A surface made largely of polar and charged side chains is awkward to bind, because water already satisfies those groups and a binder has to repay each one it covers. That is the problem at this site on a surface antigen domain-containing protein from Burkholderiales, where a nanobody meets several strands and a neighboring loop. Every structure and binding outcome here is computed, and none has been measured.

The target sequence is: MKRFLTIMVLLGGVATSVQAQSNLRFLQNTPISKFKGADTELLTKALNQALDTGEDGTPVTWKNNDTGSSGSITPSKDPEGRSNCRKALVKNRHQKLYNATEAVFCKANDKWKLVSN

The starting nanobody is: QVQLVESGGGLVQAGGSLRLACIASGRSISGDAMAWFRQAPGKEREFVAAISANGLTTYYGESVKGRFTISRDNAKNTVYLQMNRLKPEDTAVYFCAADFLGGGDPDDPSEYDFWGQGTQVTVSS

Predicted complex (target, then binder):
Amino acid sequence: MKRFLTIMVLLGGVATSVQAQSNLRFLQNTPISKFKGADTELLTKALNQALDTGEDGTPVTWKNNDTGSSGSITPSKDPEGRSNCRKALVKNRHQKLYNATEAVFCKANDKWKLVSN
Amino acid sequence: QVQLVESGGGLVQAGGSLRLACIASGRSISGDAMAWFRQAPGKEREFVAAISANGLTTYYGESVKGRFTISRDNAKNTVYLQMNRLKPEDTAVYFCAADFLGGGDPDDPSEYDFWGQGTQVTVSS
Repeated sequence: MKRFLTIMVLLGGVATSVQAQSNLRFLQNTPISKFKGADTELLTKALNQALDTGEDGTPVTWKNNDTGSSGSITPSKDPEGRSNCRKALVKNRHQKLYNATEAVFCKANDKWKLVSN
Repeated sequence: QVQLVESGGGLVQAGGSLRLACIASGRSISGDAMAWFRQAPGKEREFVAAISANGLTTYYGESVKGRFTISRDNAKNTVYLQMNRLKPEDTAVYFCAADFLGGGDPDDPSEYDFWGQGTQVTVSS
């Protein structure tokens, strides 16, 4: 299972195997489907930075010139006002492929966990 | 992904004002950083103004600072450039641009993923 798919598809809770199925066709032609392991590491680092210390409304960006992948995470206030949660606008780019998703993360045991998107 | 269409250009006498609009379609630009660039004949493209996605931070080229104002109306998916005290050297084609990721240097045209076709502004003496 690809680590990035686990991060992006989780509907909340701990990262586990996704109930993968007919598959990954819904990911075709998305930037995520083109990401290498190094891209996923950069994304994860930027996500944690944005959620831990990022200012609301200010994007934290990452870029991998070797793969042509890049992205940004823009944190904002949790729509439900939970003090341990933040919303993130996650933008991904690979060449001419672009995707943007909003997701809410809540911190448990010093780790940010996806709780909705 | 997004189409940007500029309007509001035209011929104006020096000292006059124009308001440019950049209307986006295809998706919302509320999460994009937006900018205006211009290009006069025989010159390189020049940075004019930029505005952050949330609208709280603006940037201006030195030659237009104090005379031009960038603003955005995310509900209308539109970015504006108010140009006051126009000079003949402001004559150029004005382009709207969108930085999808929102974190690039505002004055670097390579940070902008989407561009409009431009609108001509001509300032006569």

Numbering runs sequentially along each chain, without an antibody scheme. In the starting model, the nanobody's CDR1 uses G31 and D32 to reach target K91. CDR3 lies against the strands through F100, L101, D113 and F114, and framework Q1 touches target Y98. Each mutant is made from, and compared with, the best design so far, which I call the parent sequence.

When D113S is introduced into the parent sequence, predicted binding is greatly weakened. In CDR3, D113 forms a salt bridge with target R93 and both hydrogen bonds to and rests against target Y98. The mutant has no reliable docked position. Serine is shorter and uncharged, so it probably cannot serve both partners as the carboxylate does.

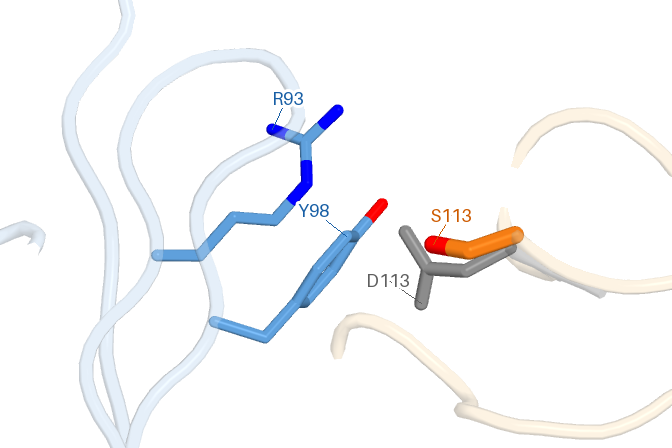
D113S laid onto the parent's pose near target R93 and Y98, with the old side chain gray, the new one orange and target residues blue. Dashes in these pictures mark polar contacts in a single prediction; the text counts only contacts that most of the models share.

Once N54L is made, the modelled interaction is severely undermined. N54, in CDR2, only grazes target loop residues D56 and G57, yet with leucine the complex no longer takes a dependable shape. So light a contact does not explain so large a loss.

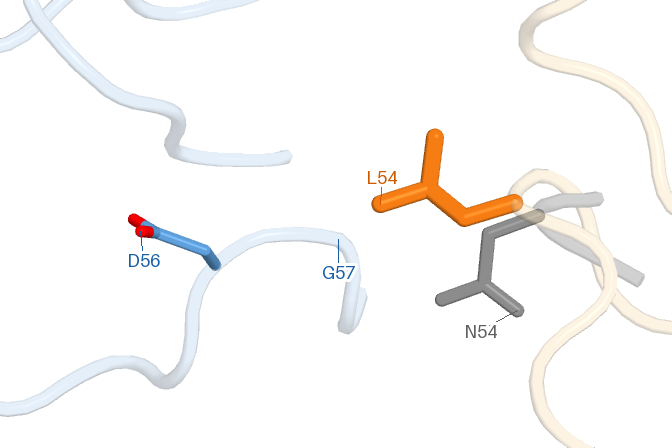
N54L beside target D56 and G57.

Consider L56R, also in CDR2. Relative to the parent sequence, predicted affinity is raised. Leucine has no lasting contact with the target, whereas arginine makes a salt bridge with target E55 and a hydrogen bond to the backbone of target D56. Binder N54 also settles against target G57 and bonds to its backbone. A long, positive side chain seems well suited to this acidic loop, and L56R is carried forward.

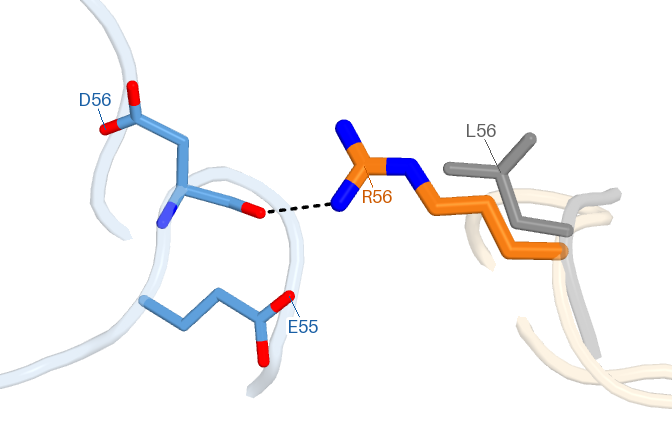
L56R with target E55 and D56.

For this binder, the CDR3 pair G102D+D107P is predicted to help binding. G102 only brushes target P59, while D102 packs against it. Position 107 has no persistent target contact as either residue, and binder N54 stops packing on target G57. The added contact could be responsible, as could a stiffer loop from losing a glycine and gaining a proline. Neither replacement is tested alone, and both join the parent sequence.

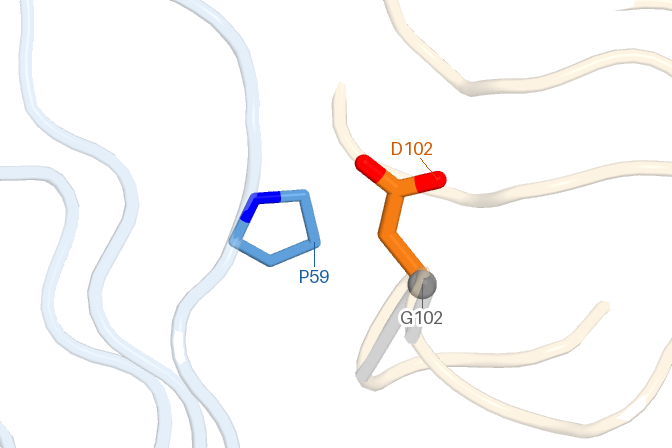
G102D next to target P59.

Predicted binding by the R56N mutant trails that of the parent sequence. In this parent's model, R56 hydrogen bonds to the backbone of target D56, while asparagine holds no stable contact. Since leucine makes none either, polarity alone seems insufficient, and arginine's reach or charge probably matters. R56 stays.

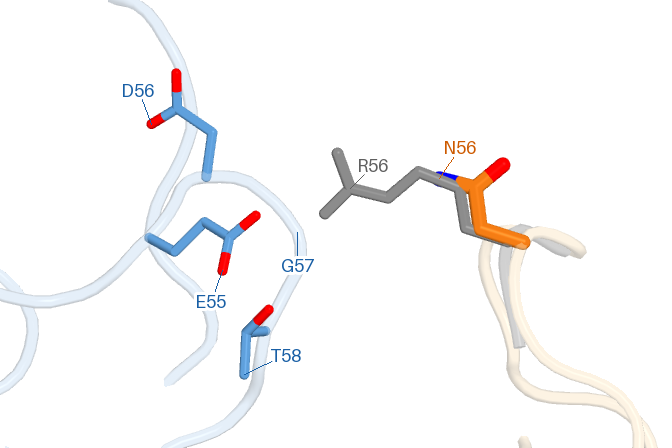
R56N alongside target E55, D56, G57 and T58.

In the presence of L101W, computed binding appears sharply diminished. L101 in CDR3 nestles against target S70, G71, S72 and K91, and its backbone hydrogen bonds to S72. The tryptophan mutant cannot be placed with confidence. Glycine and serines can leave a shallow hollow on a strand, and leucine may match this one in a way the large, rigid indole cannot.

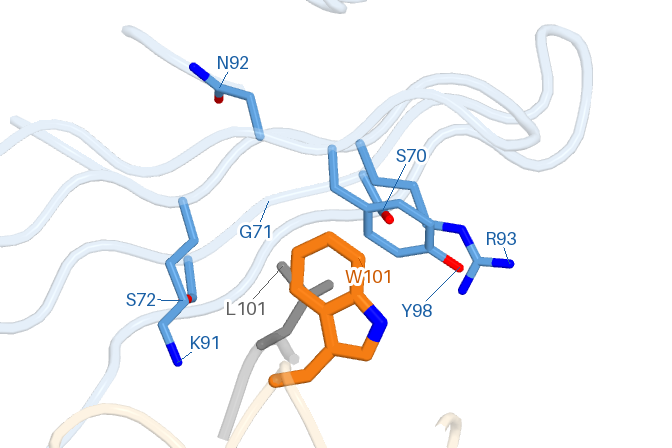
L101W among target S70, G71, S72, K91, R93 and Y98.

When F114Y is introduced, predicted binding is much weakened. F114 in CDR3 packs against target Y98, and the mutant yields no trustworthy complex. Only a hydroxyl is added. It might crowd its neighbors or be buried without a partner, but the contacts do not establish why it costs so much.

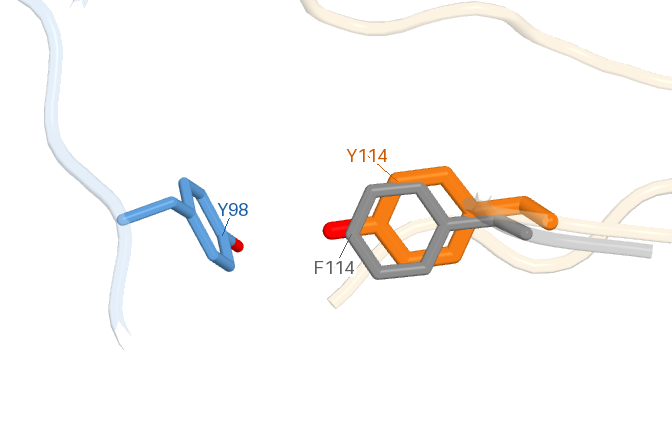
F114Y by target Y98.

Once F114V is made, the predicted interaction is badly undermined. Here a complex still forms in the model, but valine scarcely reaches target Y98. The salt bridge from binder D32 to target K91 is lost, as is the bond from R56 to the target D56 backbone, and a new salt bridge between binder E111 and target K63 does not compensate. Together with the tyrosine result, this suggests that phenylalanine's exact fit helps seat the whole nanobody.

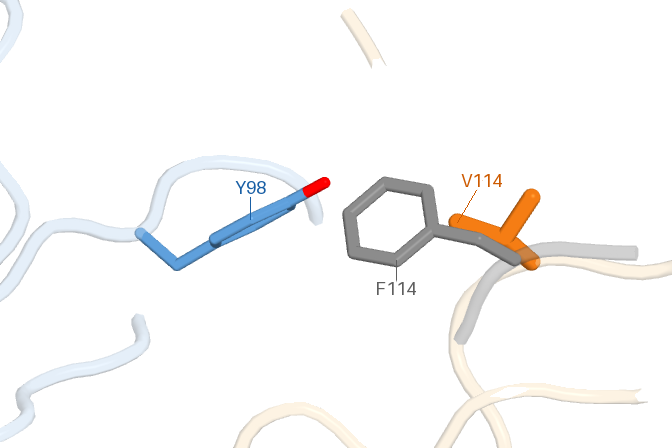
F114V and target Y98.

Consider D102F. Against the parent sequence, expected affinity is lowered a long way. D102 rests on target P59, and with phenylalanine no convincing binding mode emerges. Aromatic rings often pair well with proline, but glycine and aspartate both allow a complex here, so space may be limited.

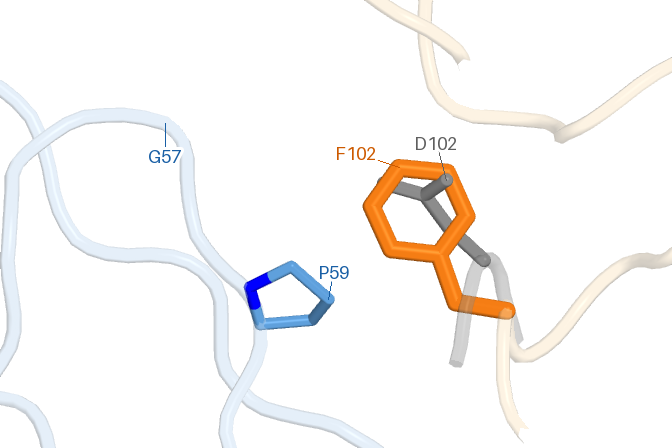
D102F near target G57 and P59.

For this binder, F100L+D102W strongly hinders predicted binding. F100 in CDR3 packs against target K91, Y98 and N99 and makes a backbone hydrogen bond to K91, while D102 contacts target P59. The mutant's placement is uncertain. It removes a ring from the strands and adds a bulky one by the loop, and either change could account for the loss.

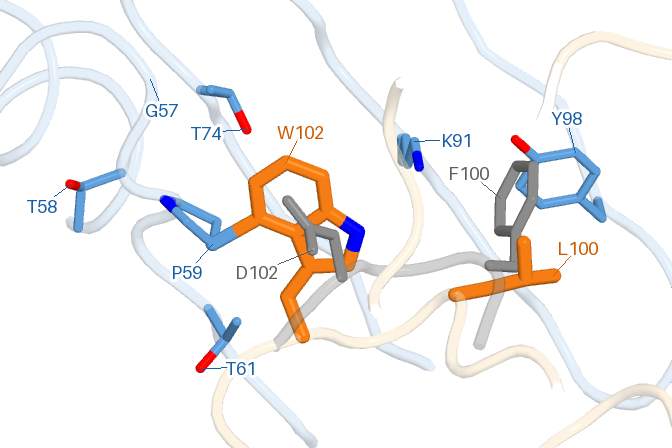
F100L+D102W with target residues including G57, P59, K91 and Y98.

Computed binding by the F100E+F114L mutant falls far behind that of the parent sequence. Both phenylalanines lean on target Y98, and without them no dependable complex is found. Glutamate could in principle pair with target K91 and leucine is still hydrophobic, but neither offers a flat aromatic face. Their separate effects are unknown.

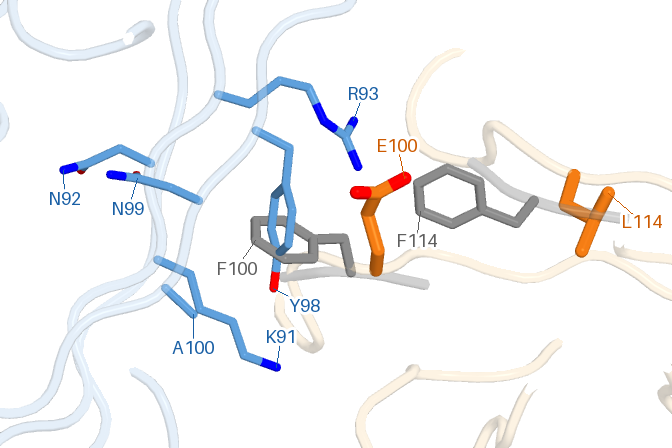
F100E+F114L near target K91, R93, Y98 and N99.

In the presence of F100V, modelled binding appears greatly diminished, with no well-defined docking. This mutant isolates position 100. Valine retains the backbone groups needed to bond to target K91, so the likely deficit is the ring, which can span the lysine's hydrocarbon stem and target Y98 and N99.

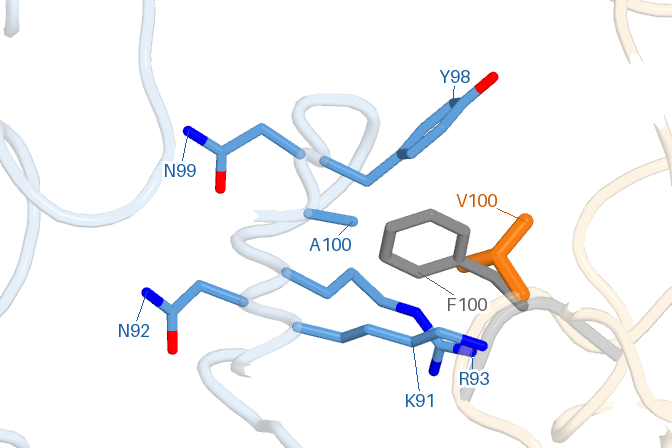
F100V facing target K91, Y98 and N99.

When L101S is introduced, predicted binding is heavily weakened. Leucine's packing across target S70, G71, S72 and K91 gives way to an uncertain complex. A hydroxyl might look natural among serines, but it probably leaves the space unfilled. With tryptophan also poor, the position appears to need a particular size and shape.

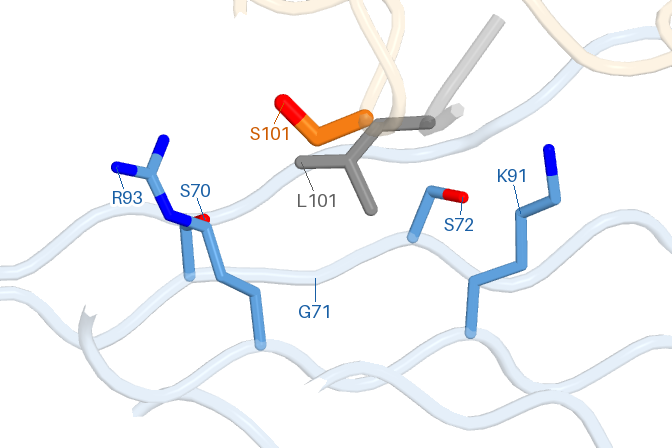
L101S against target S70, G71, S72 and K91.

Once F100I+L101F is made, the computed interaction is deeply undermined, and the nanobody finds no reliable position. The parent has a ring against target Y98 and a branched aliphatic chain over target G71, and this mutant reverses that order. Keeping the pair hydrophobic is apparently not enough, though the loss cannot be assigned to either replacement.

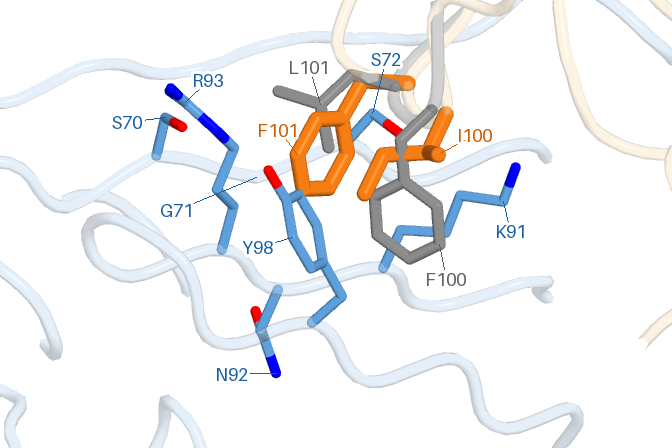
F100I+L101F laid onto the parent's pose, with target S70, G71, S72, K91 and Y98.

Consider L101D. Compared with the parent sequence, predicted affinity is lowered steeply, and the model settles on no credible complex. Aspartate branches like leucine, and target K91 is close by. However, it would put a charge where leucine lies flush against the strand, and the cost of shedding water plausibly outweighs any attraction to the lysine.

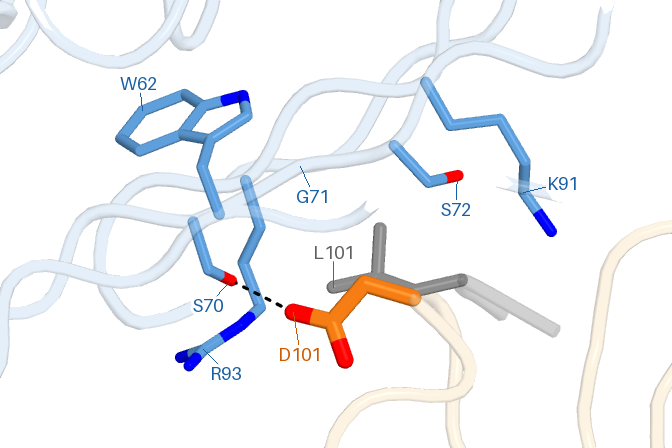
L101D amid target S70, G71, S72, K91 and R93.

For this binder, G31S in CDR1 is predicted to help binding. Glycine hydrogen bonds to target K91 through its backbone alone. Serine keeps that bond and adds one from its side chain. The small hydroxyl seems to give the lysine another partner without displacing binder D32, and the replacement is kept.

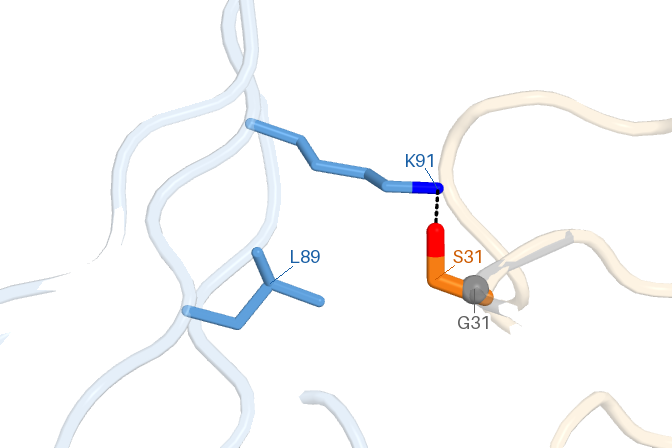
G31S with target L89 and K91.

The best design overall is G31S+L56R+G102D+D107P. It is predicted to bind far better than the starting nanobody, and its interface is modelled with confidence. In that model, R56 forms the salt bridge with target E55.

The final sequence is: QVQLVESGGGLVQAGGSLRLACIASGRSISSDAMAWFRQAPGKEREFVAAISANGRTTYYGESVKGRFTISRDNAKNTVYLQMNRLKPEDTAVYFCAADFLDGGDPPDPSEYDFWGQGTQVTVSS

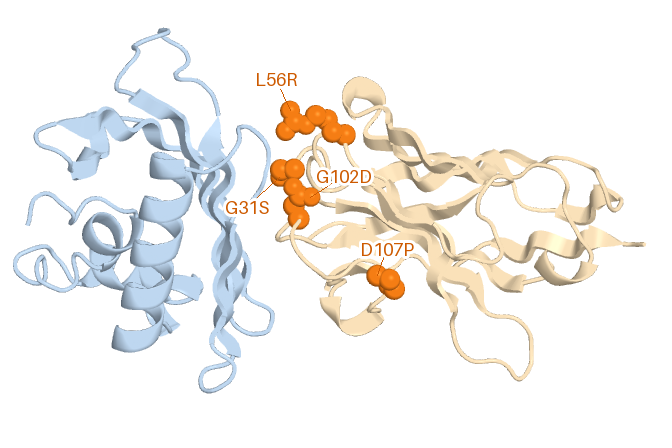
The whole final complex, with the target pale blue, the nanobody pale orange and side chains that differ from the start as orange spheres.

The predictions favor a closely fitted CDR3 on the target's strands. That means phenylalanine at binder 100 against target K91, Y98 and N99, leucine at 101 over target S70 to S72, aspartate at 113 for target R93 and Y98, and phenylalanine at 114 against Y98. Around that core, they favor polar partners: S31 and D32 for target K91, N54 for the target G57 backbone, and a long, positive residue at 56 for the acidic loop. Aspartate at 102 beside target P59 is favored together with proline at 107.

The changes to avoid, by the same predictions, are shrinking either phenylalanine, adding a hydroxyl at 114, making 101 bulkier or polar, and trading the carboxylate at 113 for serine. Leucine at 54, leucine or asparagine at 56 and large aromatics at 102 are also disfavored. In these models, the site rewards keeping the core's shape and adding compatible contacts around its edge.